# Mutating a minibinder against a gene product 88 domain-containing protein

The target was a gene product 88 domain-containing protein, or possibly one domain of it. Its binding site combined an exposed strand edge, neighboring helices with hydrophobic and charged patches, and a loop bearing a tryptophan.

Target sequence: MTATTILLSEMIADFVKDCDKRKAPKLFRIHWDGDFFSPTYVAAWARVIRDNPDVQFWAYTRVQTAAVYLHSQKLSNLALYFSADPDNVDVARFLEGKGIRIAYVDTTFAQGKALFPKAVRCPENNKAIDLISDKGSACARCGLCVNGRNNVLFSTTKK

Starting 64-residue minibinder: MIIIVSIIFFYDEKDNLLGAIANPQLKPRPEEEVKREIMEMARENYYEFRNAVSGRIRSAELDV

Predicted structure:
Amino acid sequence: MTATTILLSEMIADFVKDCDKRKAPKLFRIHWDGDFFSPTYVAAWARVIRDNPDVQFWAYTRVQTAAVYLHSQKLSNLALYFSADPDNVDVARFLEGKGIRIAYVDTTFAQGKALFPKAVRCPENNKAIDLISDKGSACARCGLCVNGRNNVLFSTTKK
Amino acid sequence: MIIIVSIIFFYDEKDNLLGAIANPQLKPRPEEEVKREIMEMARENYYEFRNAVSGRIRSAELDV
Repeated sequence: MTATTILLSEMIADFVKDCDKRKAPKLFRIHWDGDFFSPTYVAAWARVIRDNPDVQFWAYTRVQTAAVYLHSQKLSNLALYFSADPDNVDVARFLEGKGIRIAYVDTTFAQGKALFPKAVRCPENNKAIDLISDKGSACARCGLCVNGRNNVLFSTTKK
Repeated sequence: MIIIVSIIFFYDEKDNLLGAIANPQLKPRPEEEVKREIMEMARENYYEFRNAVSGRIRSAELDV
């Protein structure tokens, strides 16, 4: 086990311990700002996620190779999304064909729906709440993004 | 390469743990500055963290 994996595991164990003490839900967002920089880093997260099955993780990535790798690891406690917009939609369609969930943002929900007809609009974004973006959408209360079952649509204009 | 990964825990005024976020950094920064910045961004951008009033930060240096 790498030093990177050991250090991340210790940090997640601290989170788990605090959740247990407070009887809090074990919901963990990987990255606010940043992404999966290297194969060593993404492999360390994959190991940590596998070793903590009672923690629900969710993550967005714009790194295609990280998305493919994490998807291949069959992590039932990871809701993984490839972050997409009009600039990378061809890559997103390719990854969707591999079974990878897509978090798509466009100017309107209709534009996203045209490209991903079975995708679900994010309820927080759809209600004109200003707190959701493609970098930071975390819908833990609604369960949609955290469960990883659907492609998700976001709109910059909320329309 | 070497990065700093911080985990920020978020608590509401009743001391309920709301969740946590990992935040990677390429260069060292004062932990209180990182915590304050991430808490402000989280309150503004995530419904789950809108009621966060305090936080705890833990960091590690990683060779990635």

All structures and binding effects described here were computed rather than measured, and however believable, they remain predictions. Each mutant was made from and compared with the baseline, the best design up to that point. Mutations always refer to the binder.

## The binder's loop and the target's helical face

The first mutant was V5->I + N45->S + Y46->F + Y47->P. Binder V5 had touched target Y41, binder N45 and Y46 lay against target W32, with Y46 also reaching target R29, and binder Y47 met target E124 and L131. Predicted affinity was essentially unchanged, and the baseline stayed. I5 added target L8 and M11, S45 and F46 kept the old partners, and P47 lost target L131. These positions seemed tolerant, although gains and losses could have cancelled.

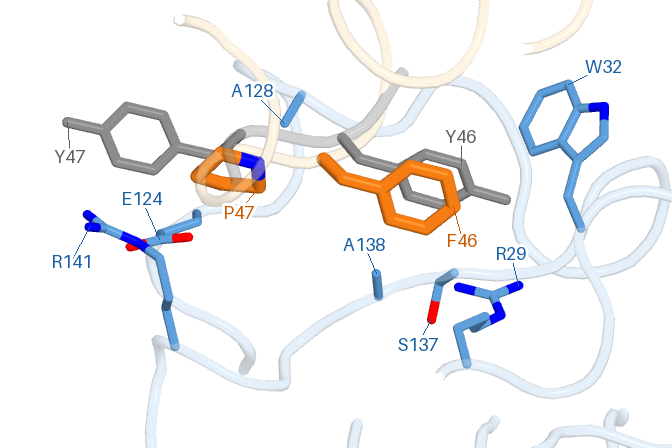
Binder Y47->P and Y46->F, with old side chains in gray, new ones in orange, and target residues including R29, W32 and E124 in blue. These views use one predicted model apiece and draw its polar contacts as dashes; the discussion ignores those that don't recur across predictions.

A60->Y + E61->Q changed third-strand residues that had only grazed target L7 and, for A60, target M11. The pair was computed to be strongly unfavorable, and the binder could not be placed reliably. Tyrosine may have been too large for the space beside the helix, but neither mutation was tested alone.

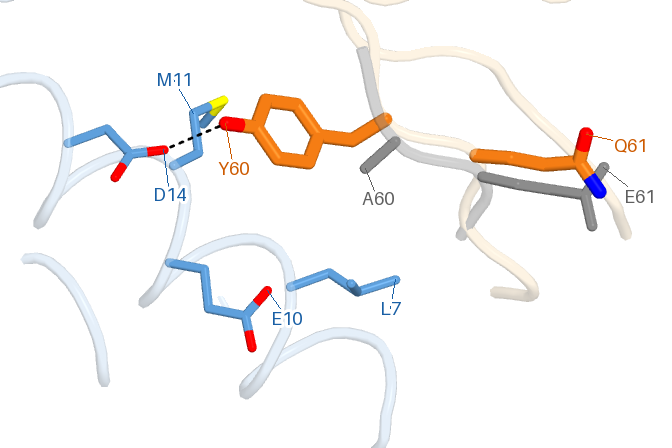
Binder A60->Y + E61->Q beside target L7, E10, M11 and D14.

Next came Y11->E + M41->E + Y46->K + R50->H. Binder Y11 had hydrogen-bonded to target D18 and leaned on target R22. Binder M41 and Y46 had covered target W32, and binder R50 touched target L131. The mutant came out behind in the prediction. E11 gained a salt bridge to target R22 but sat near target D18, while E41 approached target D33. K46 and H50 met target L131. Repulsion between acids probably contributed, as may the departure of positions 41 and 46 from the tryptophan.

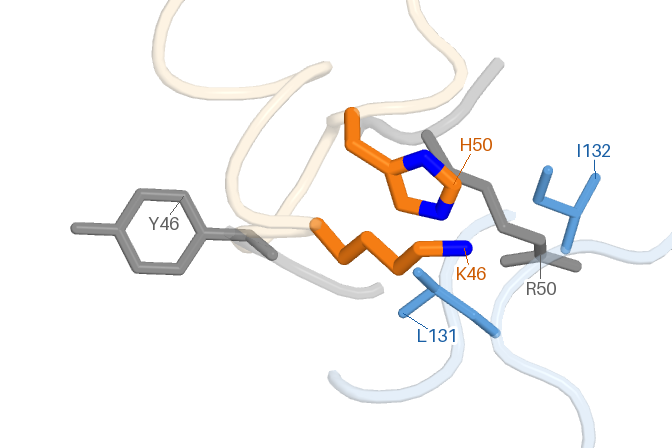
Binder Y46->K and R50->H near target L131 and I132, with the old binder laid onto the new pose.

Y11->N + E44->R replaced the same tyrosine beside target D18 and R22, along with a glutamate that skimmed target L131. Predicted affinity decreased, and no dependable binding arrangement emerged. Asparagine may have been too short to replace both the tyrosine's hydrogen bond and its packing.

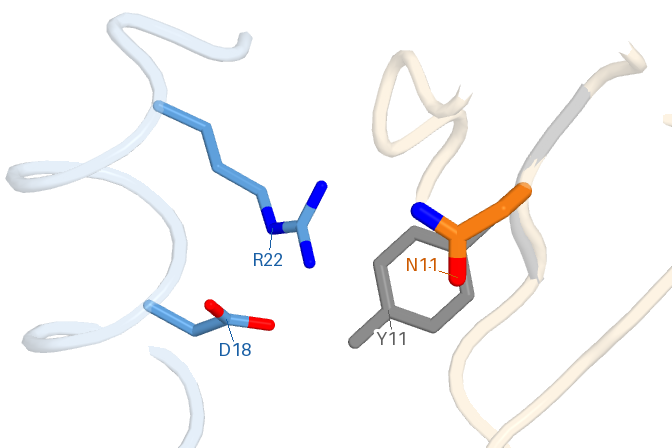
Binder Y11->N with target D18 and R22.

## The paired strand and its neighbors

In P24->L + E61->M, the original proline had nestled among target H31, D33, G34 and F37, while the glutamate hardly reached target L7. This mutant fell far behind in the prediction. With no trustworthy pose, the cause was uncertain, though proline's compact ring and restricted backbone plausibly suited that target loop. Position 61 had now changed in both large losses and could not be cleared.

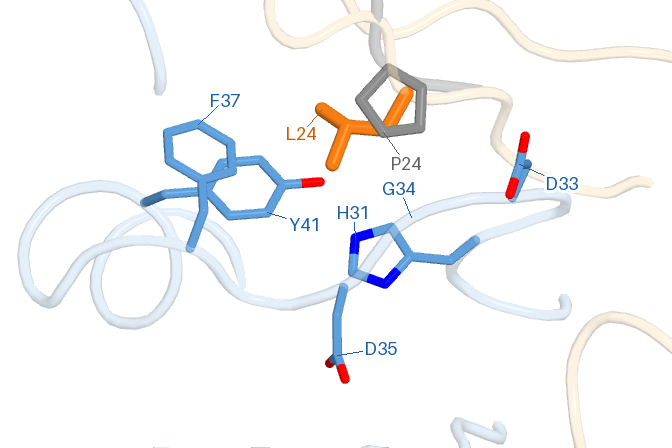
Binder P24->L among target H31, D33, G34 and F37.

A22->Q + R56->Y followed. Binder A22 had faced target F28 and W45 while its backbone hydrogen-bonded to target R29, H31 and W32. Binder R56 had formed salt bridges with target D14 and D18. Predicted affinity decreased sharply, and the complex could not be modelled with confidence. A longer, polar side chain may have crowded the aromatic pocket, and removing the positive charge may have added to the cost.

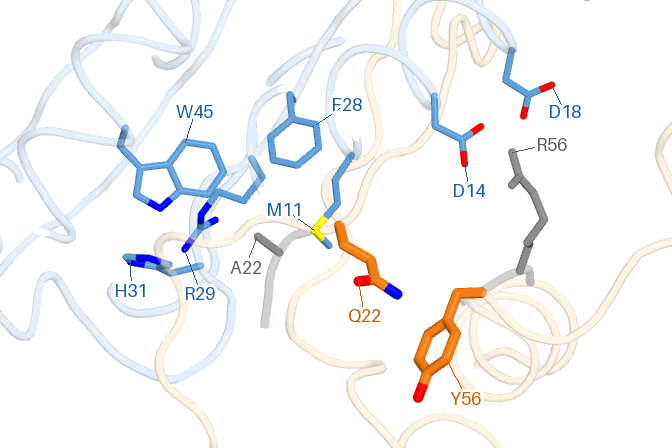
Binder A22->Q + R56->Y laid onto the earlier design's pose, with target D14, D18, F28 and W45.

## The binder's third strand and loop

R58->I replaced an arginine that had rested on target M11 and formed a salt bridge with target D14. The mutation was computed to be favorable and entered the baseline. I58 touched both residues without the salt bridge. Isoleucine favors strands and is a natural neighbor for methionine, which probably outweighed the lost ion pair.

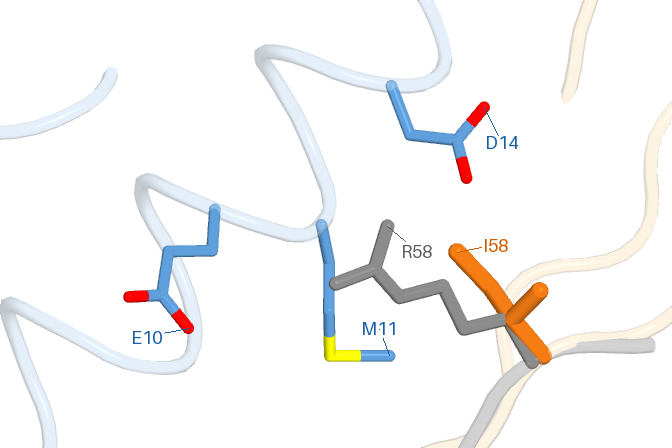
Binder R58->I next to target E10, M11 and D14.

Y47->I altered a loop residue that, in the new baseline's model, lay against target R141. It came out level in the prediction and was not kept. I47 reached target L131, S137, A138 and C139, suggesting that extra contact on this patch was worth little.

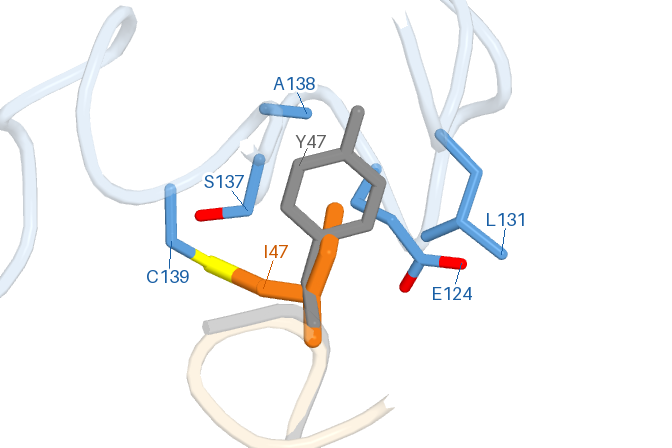
Binder Y47->I near target L131, S137, A138 and C139, with the old binder laid onto the new pose.

In E44->R + L62->M, the glutamate had no lasting target contact, while the leucine touched target T4, L7 and Y41. Predicted affinity increased, and both mutations were carried forward. R44 also lacked a steady partner, whereas M62 exchanged target Y41 for target L8. Flexible methionine may have fitted the helix better, although an indirect effect of R44 remained possible.

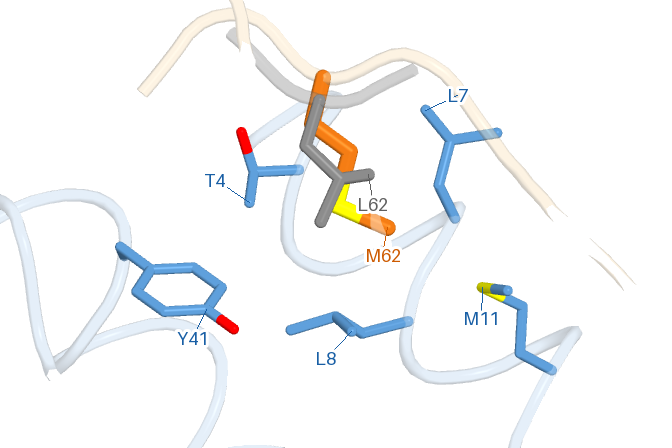
Binder L62->M with target T4, L7, L8 and Y41.

V64->Y changed the binder's terminal residue, which had sat against target Y41 and hydrogen-bonded through its backbone to target S38. It was computed to be unfavorable. Y64 lay on target F37 and S38 without that bond. Binder M1 and L26 lost target F37, and binder I3 lost target Y41, so the large ring appeared to displace its neighbors.

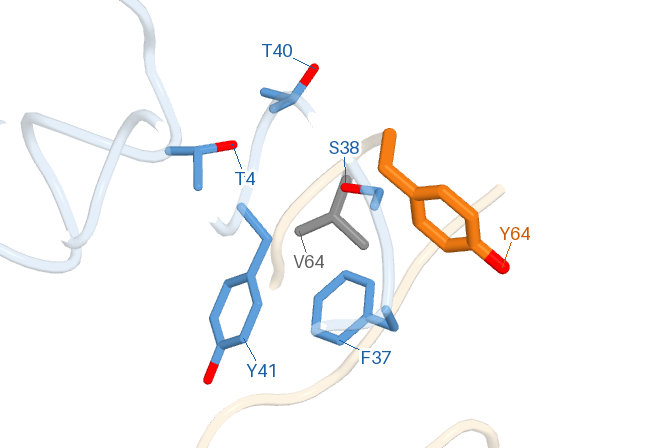
Binder V64->Y beside target F37, S38 and Y41.

## The strand edge and the surfaces flanking it

The next mutant was A20->G + N23->Y + Y47->P + M62->L. Binder A20 had touched target F15 and F28, and binder N23 brushed target W32 and D33. Binder Y47 lay around target L131 and C139, and binder M62 along target T4, L7 and L8. Predicted affinity decreased. G20 kept its backbone pairing but lost the aromatic contacts, Y23 met target W32, P47 touched target E124 and C139, and L62 regained target Y41. Undoing the methionine may have mattered, but the contacts singled out no cause.

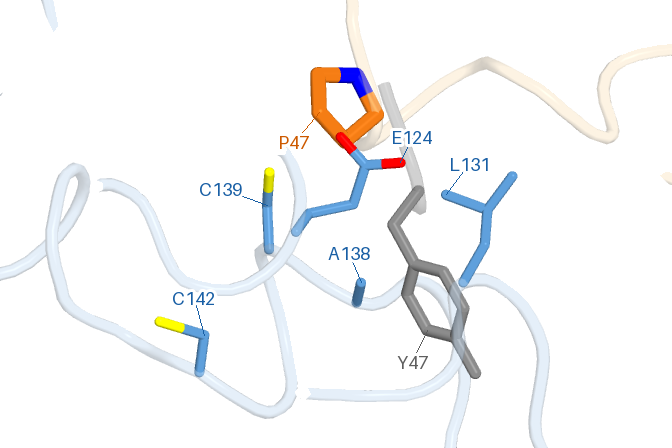
Binder Y47->P with target E124, L131, A138, C139 and C142.

F9->R + A20->G + I21->S + E48->M placed the same glycine in different company. Binder F9 had rested on target D14 and F15, binder A20 on target F15 and F28, and binder I21 on target R29 and W32. Binder E48 scarcely reached target C142 and V146. The combination came out ahead in the prediction and became the baseline.

R9 formed salt bridges with target D14 and D18 while still lying against target F15, though binder R56 lost its bridge to target D14. S21 hydrogen-bonded to target W32 and the backbone of target R29, M48 found target W58, and G20 kept the strand pairing. The new charge pairing and hydrogen bonds were plausible sources of the gain, but no single mutation could be credited.

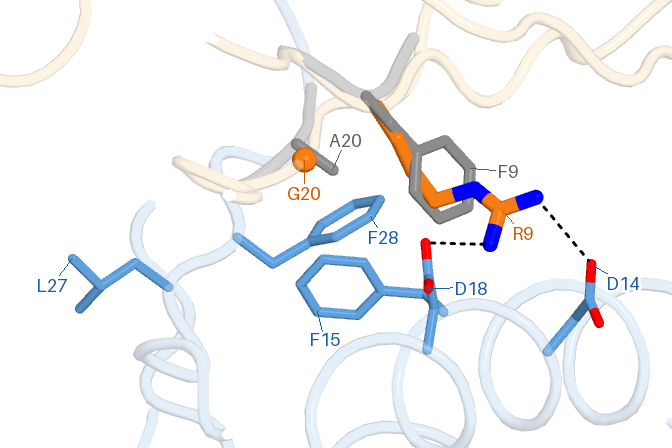
Binder A20->G and F9->R with target D14, F15, D18, L27 and F28.

## The rim of the site

In Y47->S + D63->N, the tyrosine had contacted target L131, I132, G136 and S137, and the aspartate's backbone had bonded to target T4. Predicted affinity held roughly steady, so the baseline was retained. N63 preserved the bond, which needed no particular side chain. S47 made only glancing contact, but binder R50 moved onto target L131 and I132, perhaps compensating.

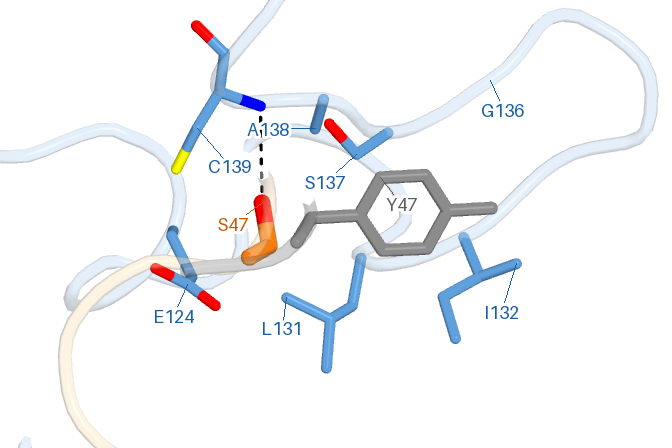
Binder Y47->S near target L131, I132, G136 and S137.

V64->A shortened the terminal valine, which in this baseline touched target S38 and Y41. The mutant came out behind in the prediction. A64 met target F37 and Y41 but presumably filled the space less well. Together with the tyrosine result, this suggested a preference for intermediate size.

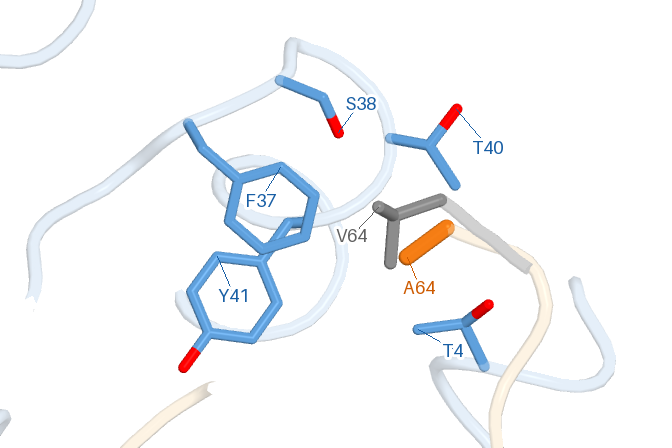
Binder V64->A with target F37, S38 and Y41.

D15->N + L18->Y came next. Binder D15 had held target R22 through a salt bridge and a backbone hydrogen bond, while binder L18 lightly brushed target P25 and L27. The pair was computed to be highly unfavorable. N15 kept only the backbone bond, and Y18 found no stable partner. The lost charge was the visible explanation, although the tyrosine could also have disturbed the binder's strand.

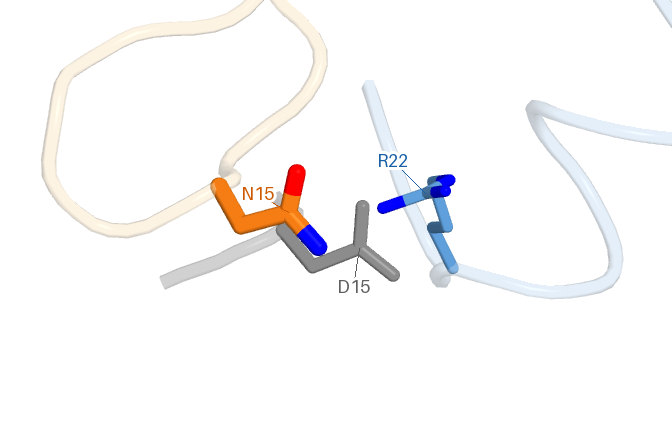
Binder D15->N beside target R22.

## The aromatic center

R9->K + A22->W + I38->Y + A60->G spanned the interface. Binder R9 had bridged target D14 and D18, binder A22 faced target F28 and W45, binder I38 touched target W32, and binder A60 met target M11. Predicted affinity decreased steeply. K9 kept the salt bridges, Y38 stayed on target W32, and W22 added target L8, M11 and Y41. However, G60 nearly lost target M11, and binder M1, I7 and P24 each gave up some packing. The bulky tryptophan may have wedged the surfaces out of fit, consistent with the earlier glutamine mutant, but its effect was not isolated.

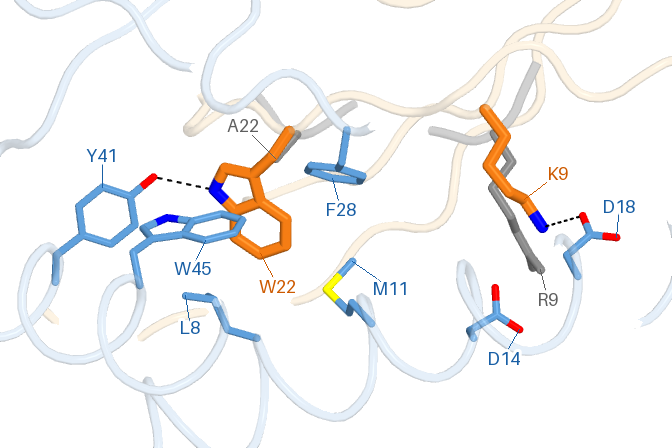
Binder A22->W and R9->K with target residues including M11, D14, D18, F28 and W45.

## What the target wanted across the interface

The best design carried F9->R + A20->G + I21->S + E44->R + E48->M + R58->I + L62->M. It came out far ahead of the start in the prediction, with a confidently modelled interface.

Final sequence: MIIIVSIIRFYDEKDNLLGGSANPQLKPRPEEEVKREIMEMARRNYYMFRNAVSGRIISAEMDV

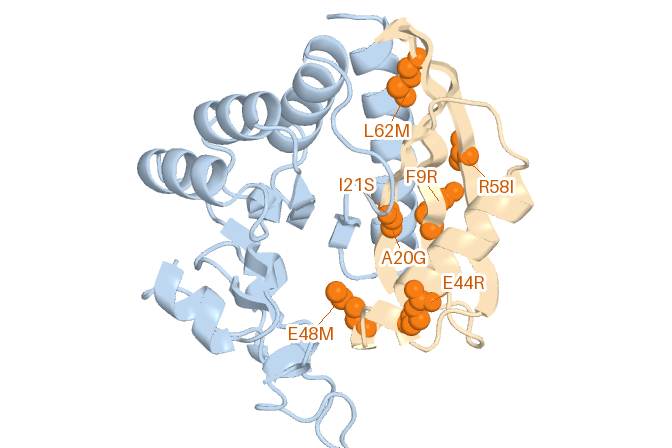
The whole final complex, with the target in pale blue, the binder in pale orange, and side chains that differ from the start as orange spheres.

The predictions favored a binder strand paired with target L27 and R29 and carrying compact residues: glycine at 20, hydrogen-bonding serine at 21, alanine at 22 and proline at 24. Along the target's first helix, they favored hydrophobic binder I7, I58, A60 and M62 over target L7, L8 and M11. Farther along, they favored complementary polar groups, with binder R9 and Y11 at the acidic patch of target D14 and D18, and binder D15 opposite target R22. Binder I38, M41, Y46 and F49 surrounded target W32 with nonpolar surface, and a medium-sized valine at 64 suited target Y41.

Binder position 47 tolerated varied side chains without predicted benefit. The predictions argued against a much larger or smaller residue at 64. Less certainly, because the mutations came in groups, they argued against bulk at 22 or 60, replacing P24 or Y11, neutralizing D15, and placing acids beside target D18 or D33.